The starting design is an antibody Fv that sits against the helices of a USP8_dimer domain-containing protein from Panagrellus redivivus. Its heavy chain covers a largely hydrophobic patch, while its light chain meets a more polar surface.

Target sequence: MPLIKVCQSLDSLYNIAMAYLTEKDIEKAFGYFLRFVDAVVEQLPKHPNYSSITPEYNDKLCRRTIHAISTAEKLKTEIFKSYCS

Starting design: VH: EVQLQESGPSLVKPSQTLSLTCSVTGDSMTRNFWSWIRKFPGNKLEYMGYIMNPGRTYYHPSLKSRISITRDTSKNQHYLQLSSVTTEDTATYYCANIALTYWGEGTLVTVSA VL: DIVLTQSPATLSVTPGDSVSLSCRASQSVNEYLHWYQQKSHESPRLLIKYASERMSGIPSRFSGSGSGTDFTLSINSVETEDFGMYFCQQDNKLPFTFGGGTKLEIK

Predicted starting complex, target first:
Amino acid sequence: MPLIKVCQSLDSLYNIAMAYLTEKDIEKAFGYFLRFVDAVVEQLPKHPNYSSITPEYNDKLCRRTIHAISTAEKLKTEIFKSYCS
Amino acid sequence: EVQLQESGPSLVKPSQTLSLTCSVTGDSMTRNFWSWIRKFPGNKLEYMGYIMNPGRTYYHPSLKSRISITRDTSKNQHYLQLSSVTTEDTATYYCANIALTYWGEGTLVTVSA
Amino acid sequence: DIVLTQSPATLSVTPGDSVSLSCRASQSVNEYLHWYQQKSHESPRLLIKYASERMSGIPSRFSGSGSGTDFTLSINSVETEDFGMYFCQQDNKLPFTFGGGTKLEIK
Repeated sequence: MPLIKVCQSLDSLYNIAMAYLTEKDIEKAFGYFLRFVDAVVEQLPKHPNYSSITPEYNDKLCRRTIHAISTAEKLKTEIFKSYCS
Repeated sequence: EVQLQESGPSLVKPSQTLSLTCSVTGDSMTRNFWSWIRKFPGNKLEYMGYIMNPGRTYYHPSLKSRISITRDTSKNQHYLQLSSVTTEDTATYYCANIALTYWGEGTLVTVSA
Repeated sequence: DIVLTQSPATLSVTPGDSVSLSCRASQSVNEYLHWYQQKSHESPRLLIKYASERMSGIPSRFSGSGSGTDFTLSINSVETEDFGMYFCQQDNKLPFTFGGGTKLEIK
């Protein structure tokens, strides 16, 4: 799969997670944020053309990854409370 | 609730390697995503770098020849090594999660002959 | 590197006063600007994420505003526990950077 298609898929994952967050579907938002983080952190660095990622896009990935992690931690707490109460 | 605690020597001689351990307790999805930050005398904060999952790191360009961040998931620990230190590396060192939401207590490391 | 310039360097106020702390970025950081409080002998405490999102447990007298290059942390009716250092931090672009801080002190 070409690198540009992988990047488009990453953008889509993040946008889907944000859409579910806006609609307050916290379980789906949580799942898509985790899929995004895994794709950026675990999968993307294995791409043969990973080194071709521009500094600007890498900055975007980094800030979105941090946001996804921070939001997923918050959502995990909210989901846990809904099951335990 | 995540708790972080730095440990290591408080005094290091110039040209030696500064080595710190961050011990993490509590449950967090960020247990593989850690940062090191230092605060110089005079209240200047510097983001030193991060580790995301084994094998992916970022280091501040000014430090990249001297810094190593590693982790041991079985011990819930991550480590900072800074080689060839000078007195200008004297600072309080913090570990934190990558989002900088949870911070350790910080440890003062003095570099002095 | 993105330079974050905080002003003023020091604010001397009486409890009950309302204050605004400024953080200006050398280039746009969009909304990726965060505010921390650090009291003597403590680690930094996150107050505001993404310019305006107050963290859980942070008193409502703290608020943040701005986007792009100009950001403000406001403290309405300063309380005695609010004195200390305040830092802005950006994670829009690597390397992540902090402002030089504003010291909030009793008059």

Numbering runs sequentially along each chain, without an antibody numbering scheme. Heavy Phe33, Met52 and Ile98 cover target Val37, Val41, Thr65, Ile66 and Ile69, and heavy Tyr50 rests on target Cys62. The light chain reaches target Asp59, Cys62, Arg63, Ile66 and His67.

Every structure here, and every gain, loss or tie, is a computational estimate rather than a measurement. Each step starts from the best design so far and is compared with it, and only changes that rank higher are kept.

## Step 1: light N92D

With light N92D, predicted affinity is lower. Light Asn92 hydrogen-bonds through its backbone to target Arg63, whereas the aspartate forms a salt bridge with it. The charges are well matched, but neighboring light Lys93 and Leu94 lose their hold on target Asp59, which may cost more than the bridge returns.

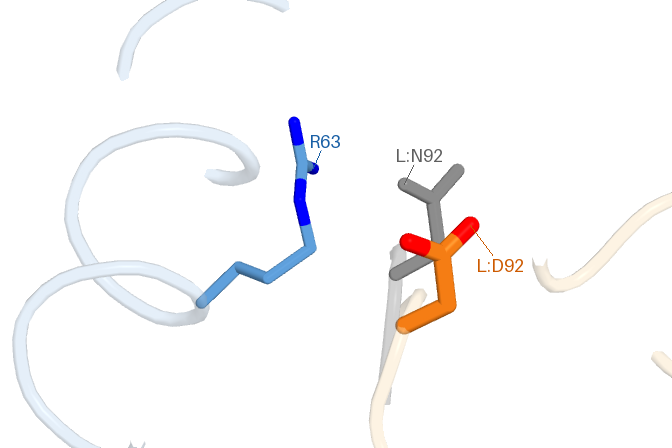
Light N92D beside target Arg63, with the old side chain gray, the new one orange and the target blue. The close-ups each come from a single predicted structure, whose polar contacts are dashed; the description keeps to bonds found in a majority of the models.

## Step 2: heavy F33R and light Y32E

The combination of heavy F33R and light Y32E is strongly disfavored by the calculation. Originally, heavy Phe33 lies against target Val37 and Ile69, and light Tyr32 against target Arg63. The variant cannot be placed reliably, so its contacts are unknown. Burying a charge among hydrophobic residues is a plausible problem, though either change could be responsible.

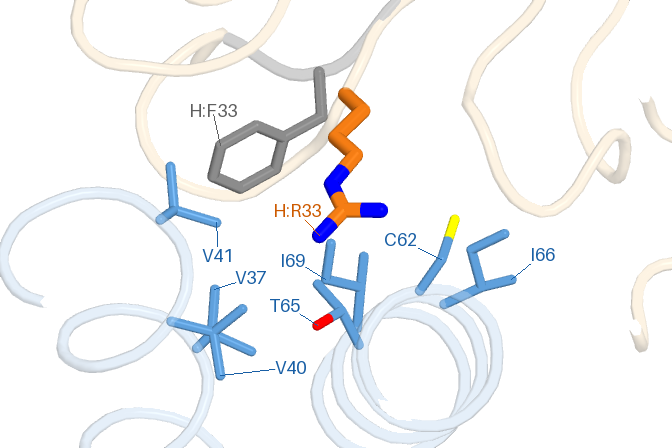
Heavy F33R, overlaid on the earlier pose, with target Val37, Val41, Ile69 and their neighbors.

## Step 3: heavy T30I

Heavy T30I ranks higher and is carried forward. The threonine touches target Ile69 and hydrogen-bonds to Glu73. Isoleucine gives up both interactions and nestles among target Phe30, Ala72, Glu73 and Lys76, suggesting that broader nonpolar contact outweighs the hydrogen bond. Nearby, heavy Arg31 gains a salt bridge to target Glu42 as heavy Asn53 lets go of that residue.

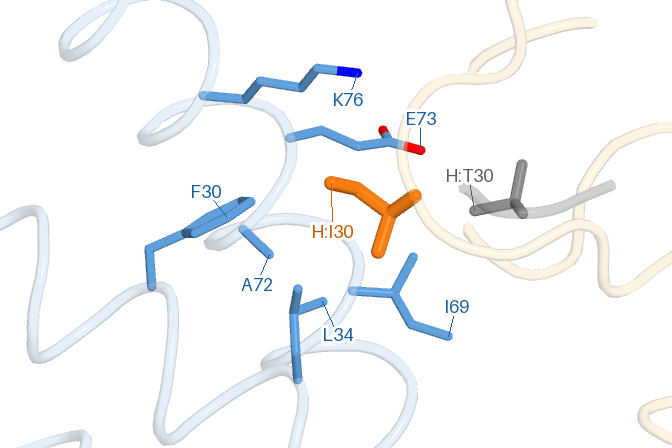
Heavy T30I among target Phe30, Leu34, Ile69, Ala72, Glu73 and Lys76, with the old binder overlaid on the new pose.

## Step 4: light F96V

Predicted binding is sharply reduced by light F96V. The phenylalanine ring reaches target Cys62 and Ile66, but valine makes no lasting contact, and the backbone hydrogen bond from light Leu94 to target Asp59 also disappears. Valine is hydrophobic too, yet apparently too short to fill this space.

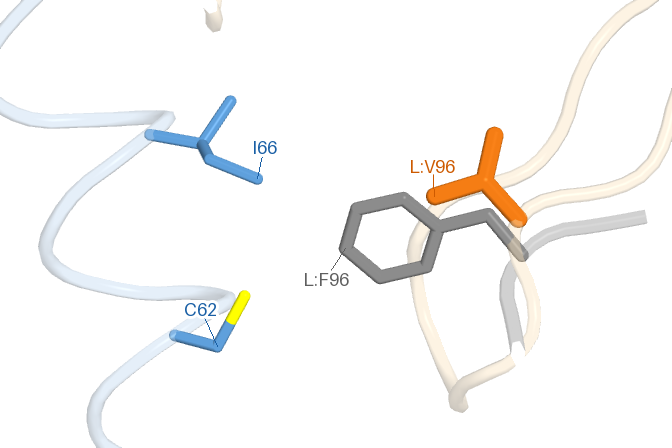
Light F96V with target Cys62 and Ile66.

## Step 5: heavy Y50R

Heavy Y50R ranks far lower. Where tyrosine rests on target Cys62, arginine only grazes it. Other contacts shift as well, with heavy Arg31 losing its salt bridge to target Glu42 and heavy Arg56 its hydrogen bond to target Asn58. A flexible, charged side chain seems a poor substitute for a ring beside the fairly nonpolar cysteine.

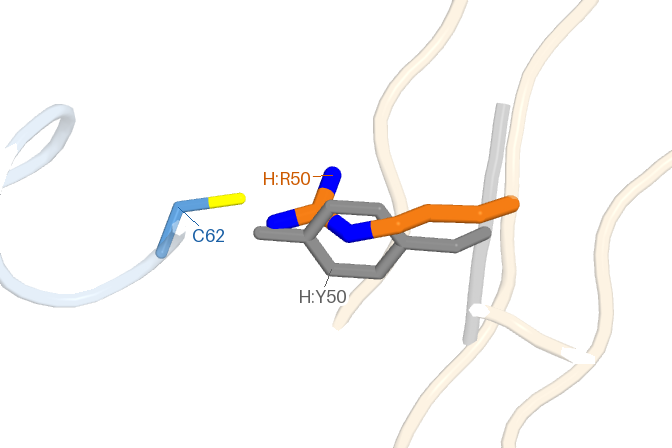
Heavy Y50R next to target Cys62.

## Step 6: light Y50Q

After light Y50Q, predicted affinity is much lower. The tyrosine lies against target His67, which glutamine hardly reaches. Heavy Asn97 and Thr101 gain hydrogen bonds to target Glu73, while light CDR-L3 loses contacts with target Asp59 and Arg63. The ring may therefore help seat the light chain as a whole.

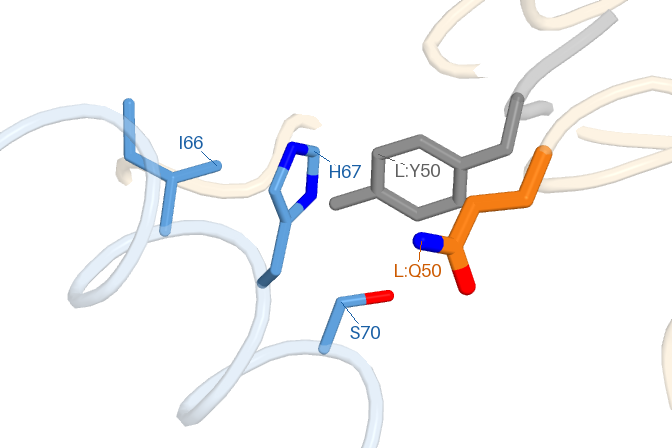
Light Y50Q with target Ile66, His67 and Ser70.

## Step 7: heavy N53S/G55R

The calculation favors heavy N53S/G55R, and both changes join the best design so far. Serine keeps the asparagine's hydrogen bond to the backbone of target Val41, with less packing. Heavy Gly55 only skims target Pro45 and Tyr50, whereas arginine leans on Pro45. Its long side chain against the proline ring could explain the gain, but neither change is tested alone.

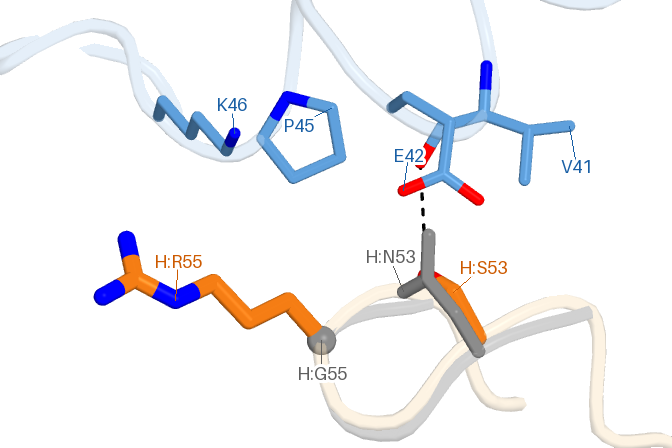
Heavy N53S/G55R near target Val41, Glu42, Pro45 and Lys46.

## Step 8: heavy S53L and light Y32R

Together, heavy S53L and light Y32R greatly reduce predicted binding. Leucine trades the serine's hydrogen bond for contact with target Val41 and Pro45, and heavy Met52, Arg55 and Arg56 lose packing in that area. Light Arg32 still touches target Arg63 and bonds to its backbone, but brings like charges close. Crowding, repulsion or both may be at work.

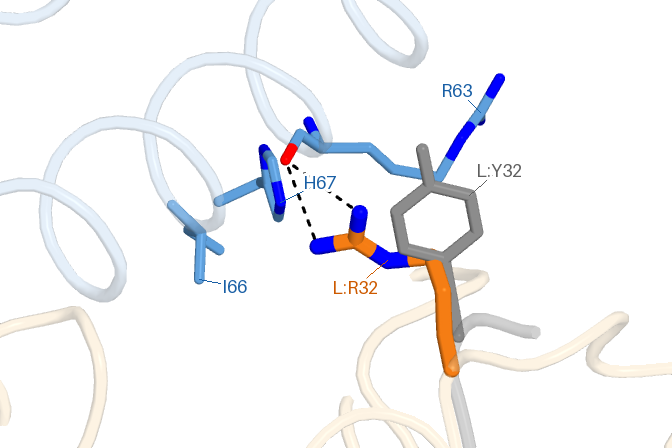
Light Y32R with target Arg63, Ile66 and His67.

## Step 9: heavy M29G/F33L

Predicted binding is essentially unchanged with heavy M29G/F33L, so the pair is not kept. Heavy Met29 has no stable contact by now, and glycine merely brushes target Lys76. Leucine retains the phenylalanine's contacts with target Val41 and Ile69 but misses Val37. A smaller hydrophobic residue seems tolerable here, perhaps helped by heavy Arg31 and Ser53 settling against target Val41.

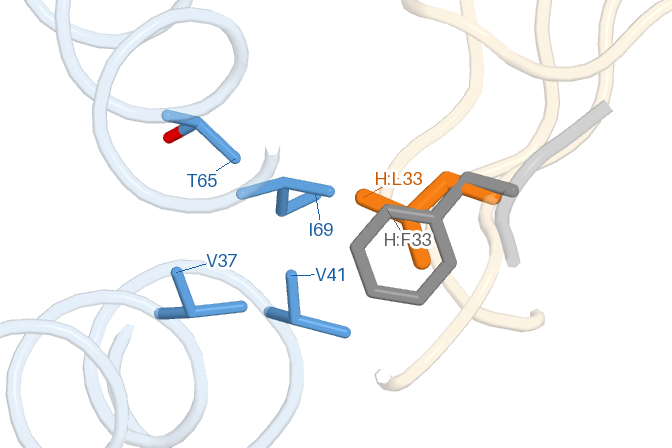
Heavy F33L among target Val37, Val41, Thr65 and Ile69.

## Step 10: light Y50W/N92W

Light Y50W/N92W ranks about the same and is set aside. Light Trp50 preserves the contact with target His67 and adds Ser70. Light Trp92 keeps the backbone hydrogen bond to target Arg63 and also lies against that residue. Both sites appear to have room for a large ring, although the added contact brings no predicted benefit.

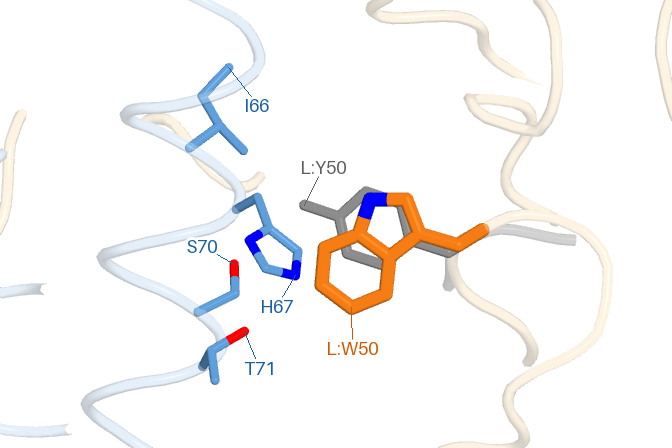
Light Y50W beside target Ile66, His67, Ser70 and Thr71.

## Step 11: light Y50F/E53N

The calculation strongly disfavors light Y50F/E53N. Phenylalanine contacts target Ser70 in place of the tyrosine's His67, while light residue 53 remains at the fringe of target Lys74. Farther away, light Lys93 and Leu94 release target Asp59, and heavy Ser53 loses its hydrogen bond. Removing the hydroxyl or the negative charge may shift the binder, but the contacts do not say which matters.

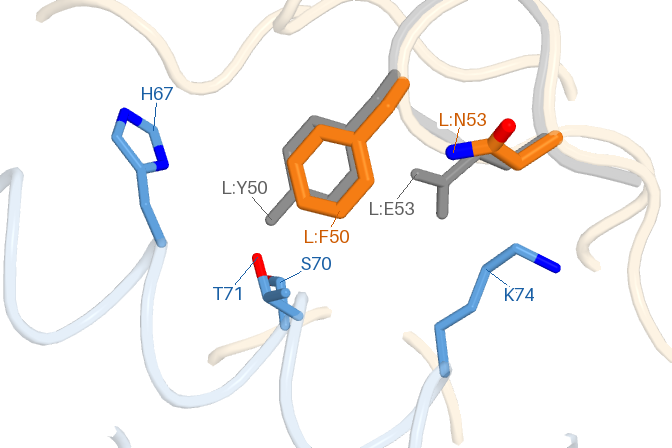
Light Y50F/E53N with target His67, Ser70, Thr71 and Lys74, the old binder overlaid on the new pose.

## Step 12: heavy I98R and light Y32I

Pairing heavy I98R with light Y32I gives far lower predicted affinity. Beforehand, heavy Ile98 sits against target Ile66 and light Tyr32 against target Arg63. No trustworthy arrangement emerges for the variant, so any explanation is tentative: arginine may be unwelcome beside a hydrophobic residue, or the lost tyrosine ring may be important.

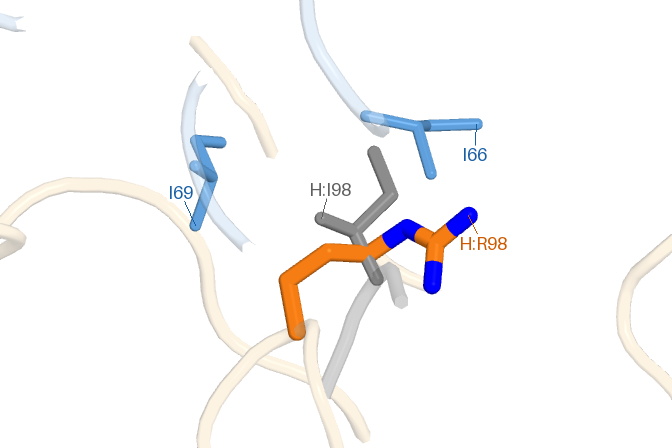
Heavy I98R with target Ile66 and Ile69.

## Step 13: heavy M29G/R31F

Predicted binding is improved by heavy M29G/R31F, and both changes are kept. Heavy Arg31, at this point salt-bridged to target Asp38, gives way to a ring lodged among target Leu34, Val37, Ile69 and Ala72. Glycine replaces an uninvolved methionine and only grazes target Glu73, to which heavy Ile30 gains a backbone hydrogen bond. Covering the hydrophobic patch is a plausible benefit, and glycine may let the loop adjust, but their contributions are not separated.

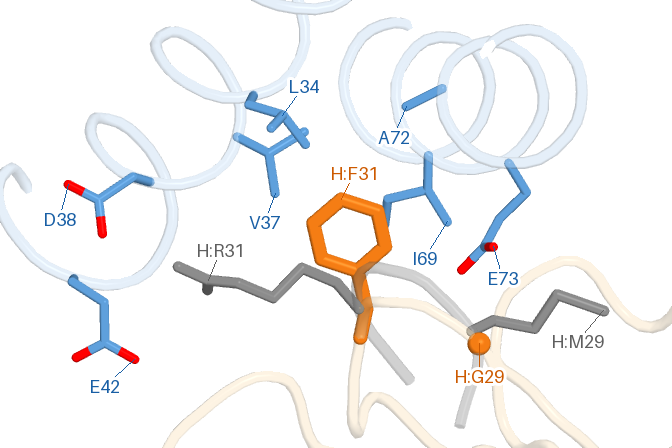
Heavy M29G/R31F with target Leu34, Val37, Asp38, Glu42, Ile69, Ala72 and Glu73.

## Step 14: heavy S53G

Heavy S53G leaves predicted affinity about level, so serine stays. Glycine loses the hydrogen bond to the backbone of target Val41 and makes no consistent contact. Elsewhere, light Asn92 gains a hydrogen bond to target Arg63, and heavy Phe31 slips off target Ala72. The serine's bond appears dispensable, or at least easily offset.

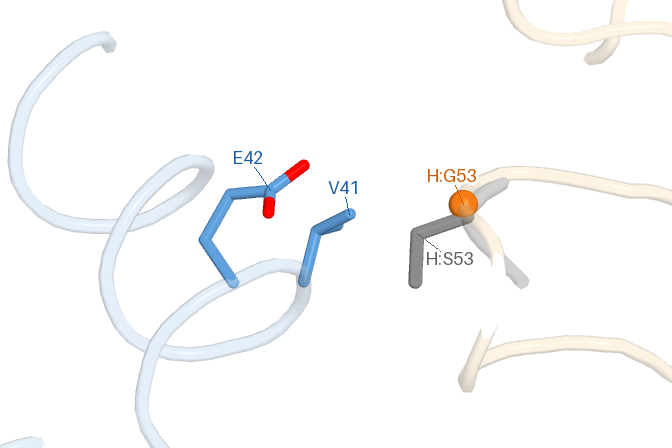
Heavy S53G near target Val41 and Glu42.

## Step 15: heavy F31I/Y50V

The design with heavy F31I/Y50V ranks lower and is dropped. Isoleucine only brushes target Val37, Ile69 and Glu73, in place of the phenylalanine's broad contact, and valine loses the tyrosine's hold on target Cys62. Each change swaps a ring for a shorter, branched side chain, so lost reach at either site could explain the result.

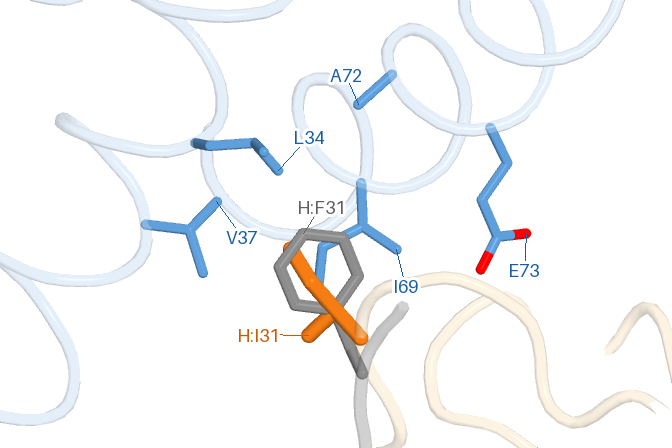
Heavy F31I among target Leu34, Val37, Ile69, Ala72 and Glu73.

## The resulting design

The best design overall comes from step 13. It carries heavy M29G/T30I/R31F/N53S/G55R with the original light chain, ranks far higher than the start and has a confidently predicted interface.

Final design: VH: EVQLQESGPSLVKPSQTLSLTCSVTGDSGIFNFWSWIRKFPGNKLEYMGYIMSPRRTYYHPSLKSRISITRDTSKNQHYLQLSSVTTEDTATYYCANIALTYWGEGTLVTVSA VL: DIVLTQSPATLSVTPGDSVSLSCRASQSVNEYLHWYQQKSHESPRLLIKYASERMSGIPSRFSGSGSGTDFTLSINSVETEDFGMYFCQQDNKLPFTFGGGTKLEIK

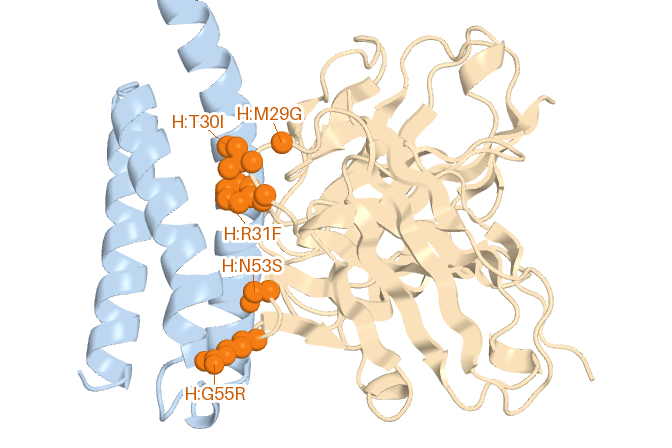
The final complex, with the target pale blue, the binder pale orange and side chains that differ from the start as orange spheres.

## What this target wants from a binder

The predictions favor generous hydrophobic coverage of target Phe30, Leu34, Val37, Val41, Ile69 and Ala72, supplied by heavy Ile30, Phe31 and Phe33, with leucine apparently tolerated at heavy 33. Around target Cys62 and Ile66, they favor retaining the rings of heavy Tyr50 and light Phe96, along with heavy Ile98. Near target Val41 and Pro45, the preferred designs combine a small residue at heavy 53 with arginine at heavy 55.

On the polar side, the predictions favor light Tyr32 against target Arg63 and a light residue 50 that stays on target His67, as tyrosine and tryptophan do. The backbone hydrogen bond from light Leu94 to target Asp59 also looks worth protecting, since every variant seen to lose it ranks lower.

The calculations argue against shortening the rings at light 96 or heavy 31 and 50, placing arginine at heavy 33, 50 or 98, and putting positive charge beside target Arg63, though several of these warnings rest on paired changes.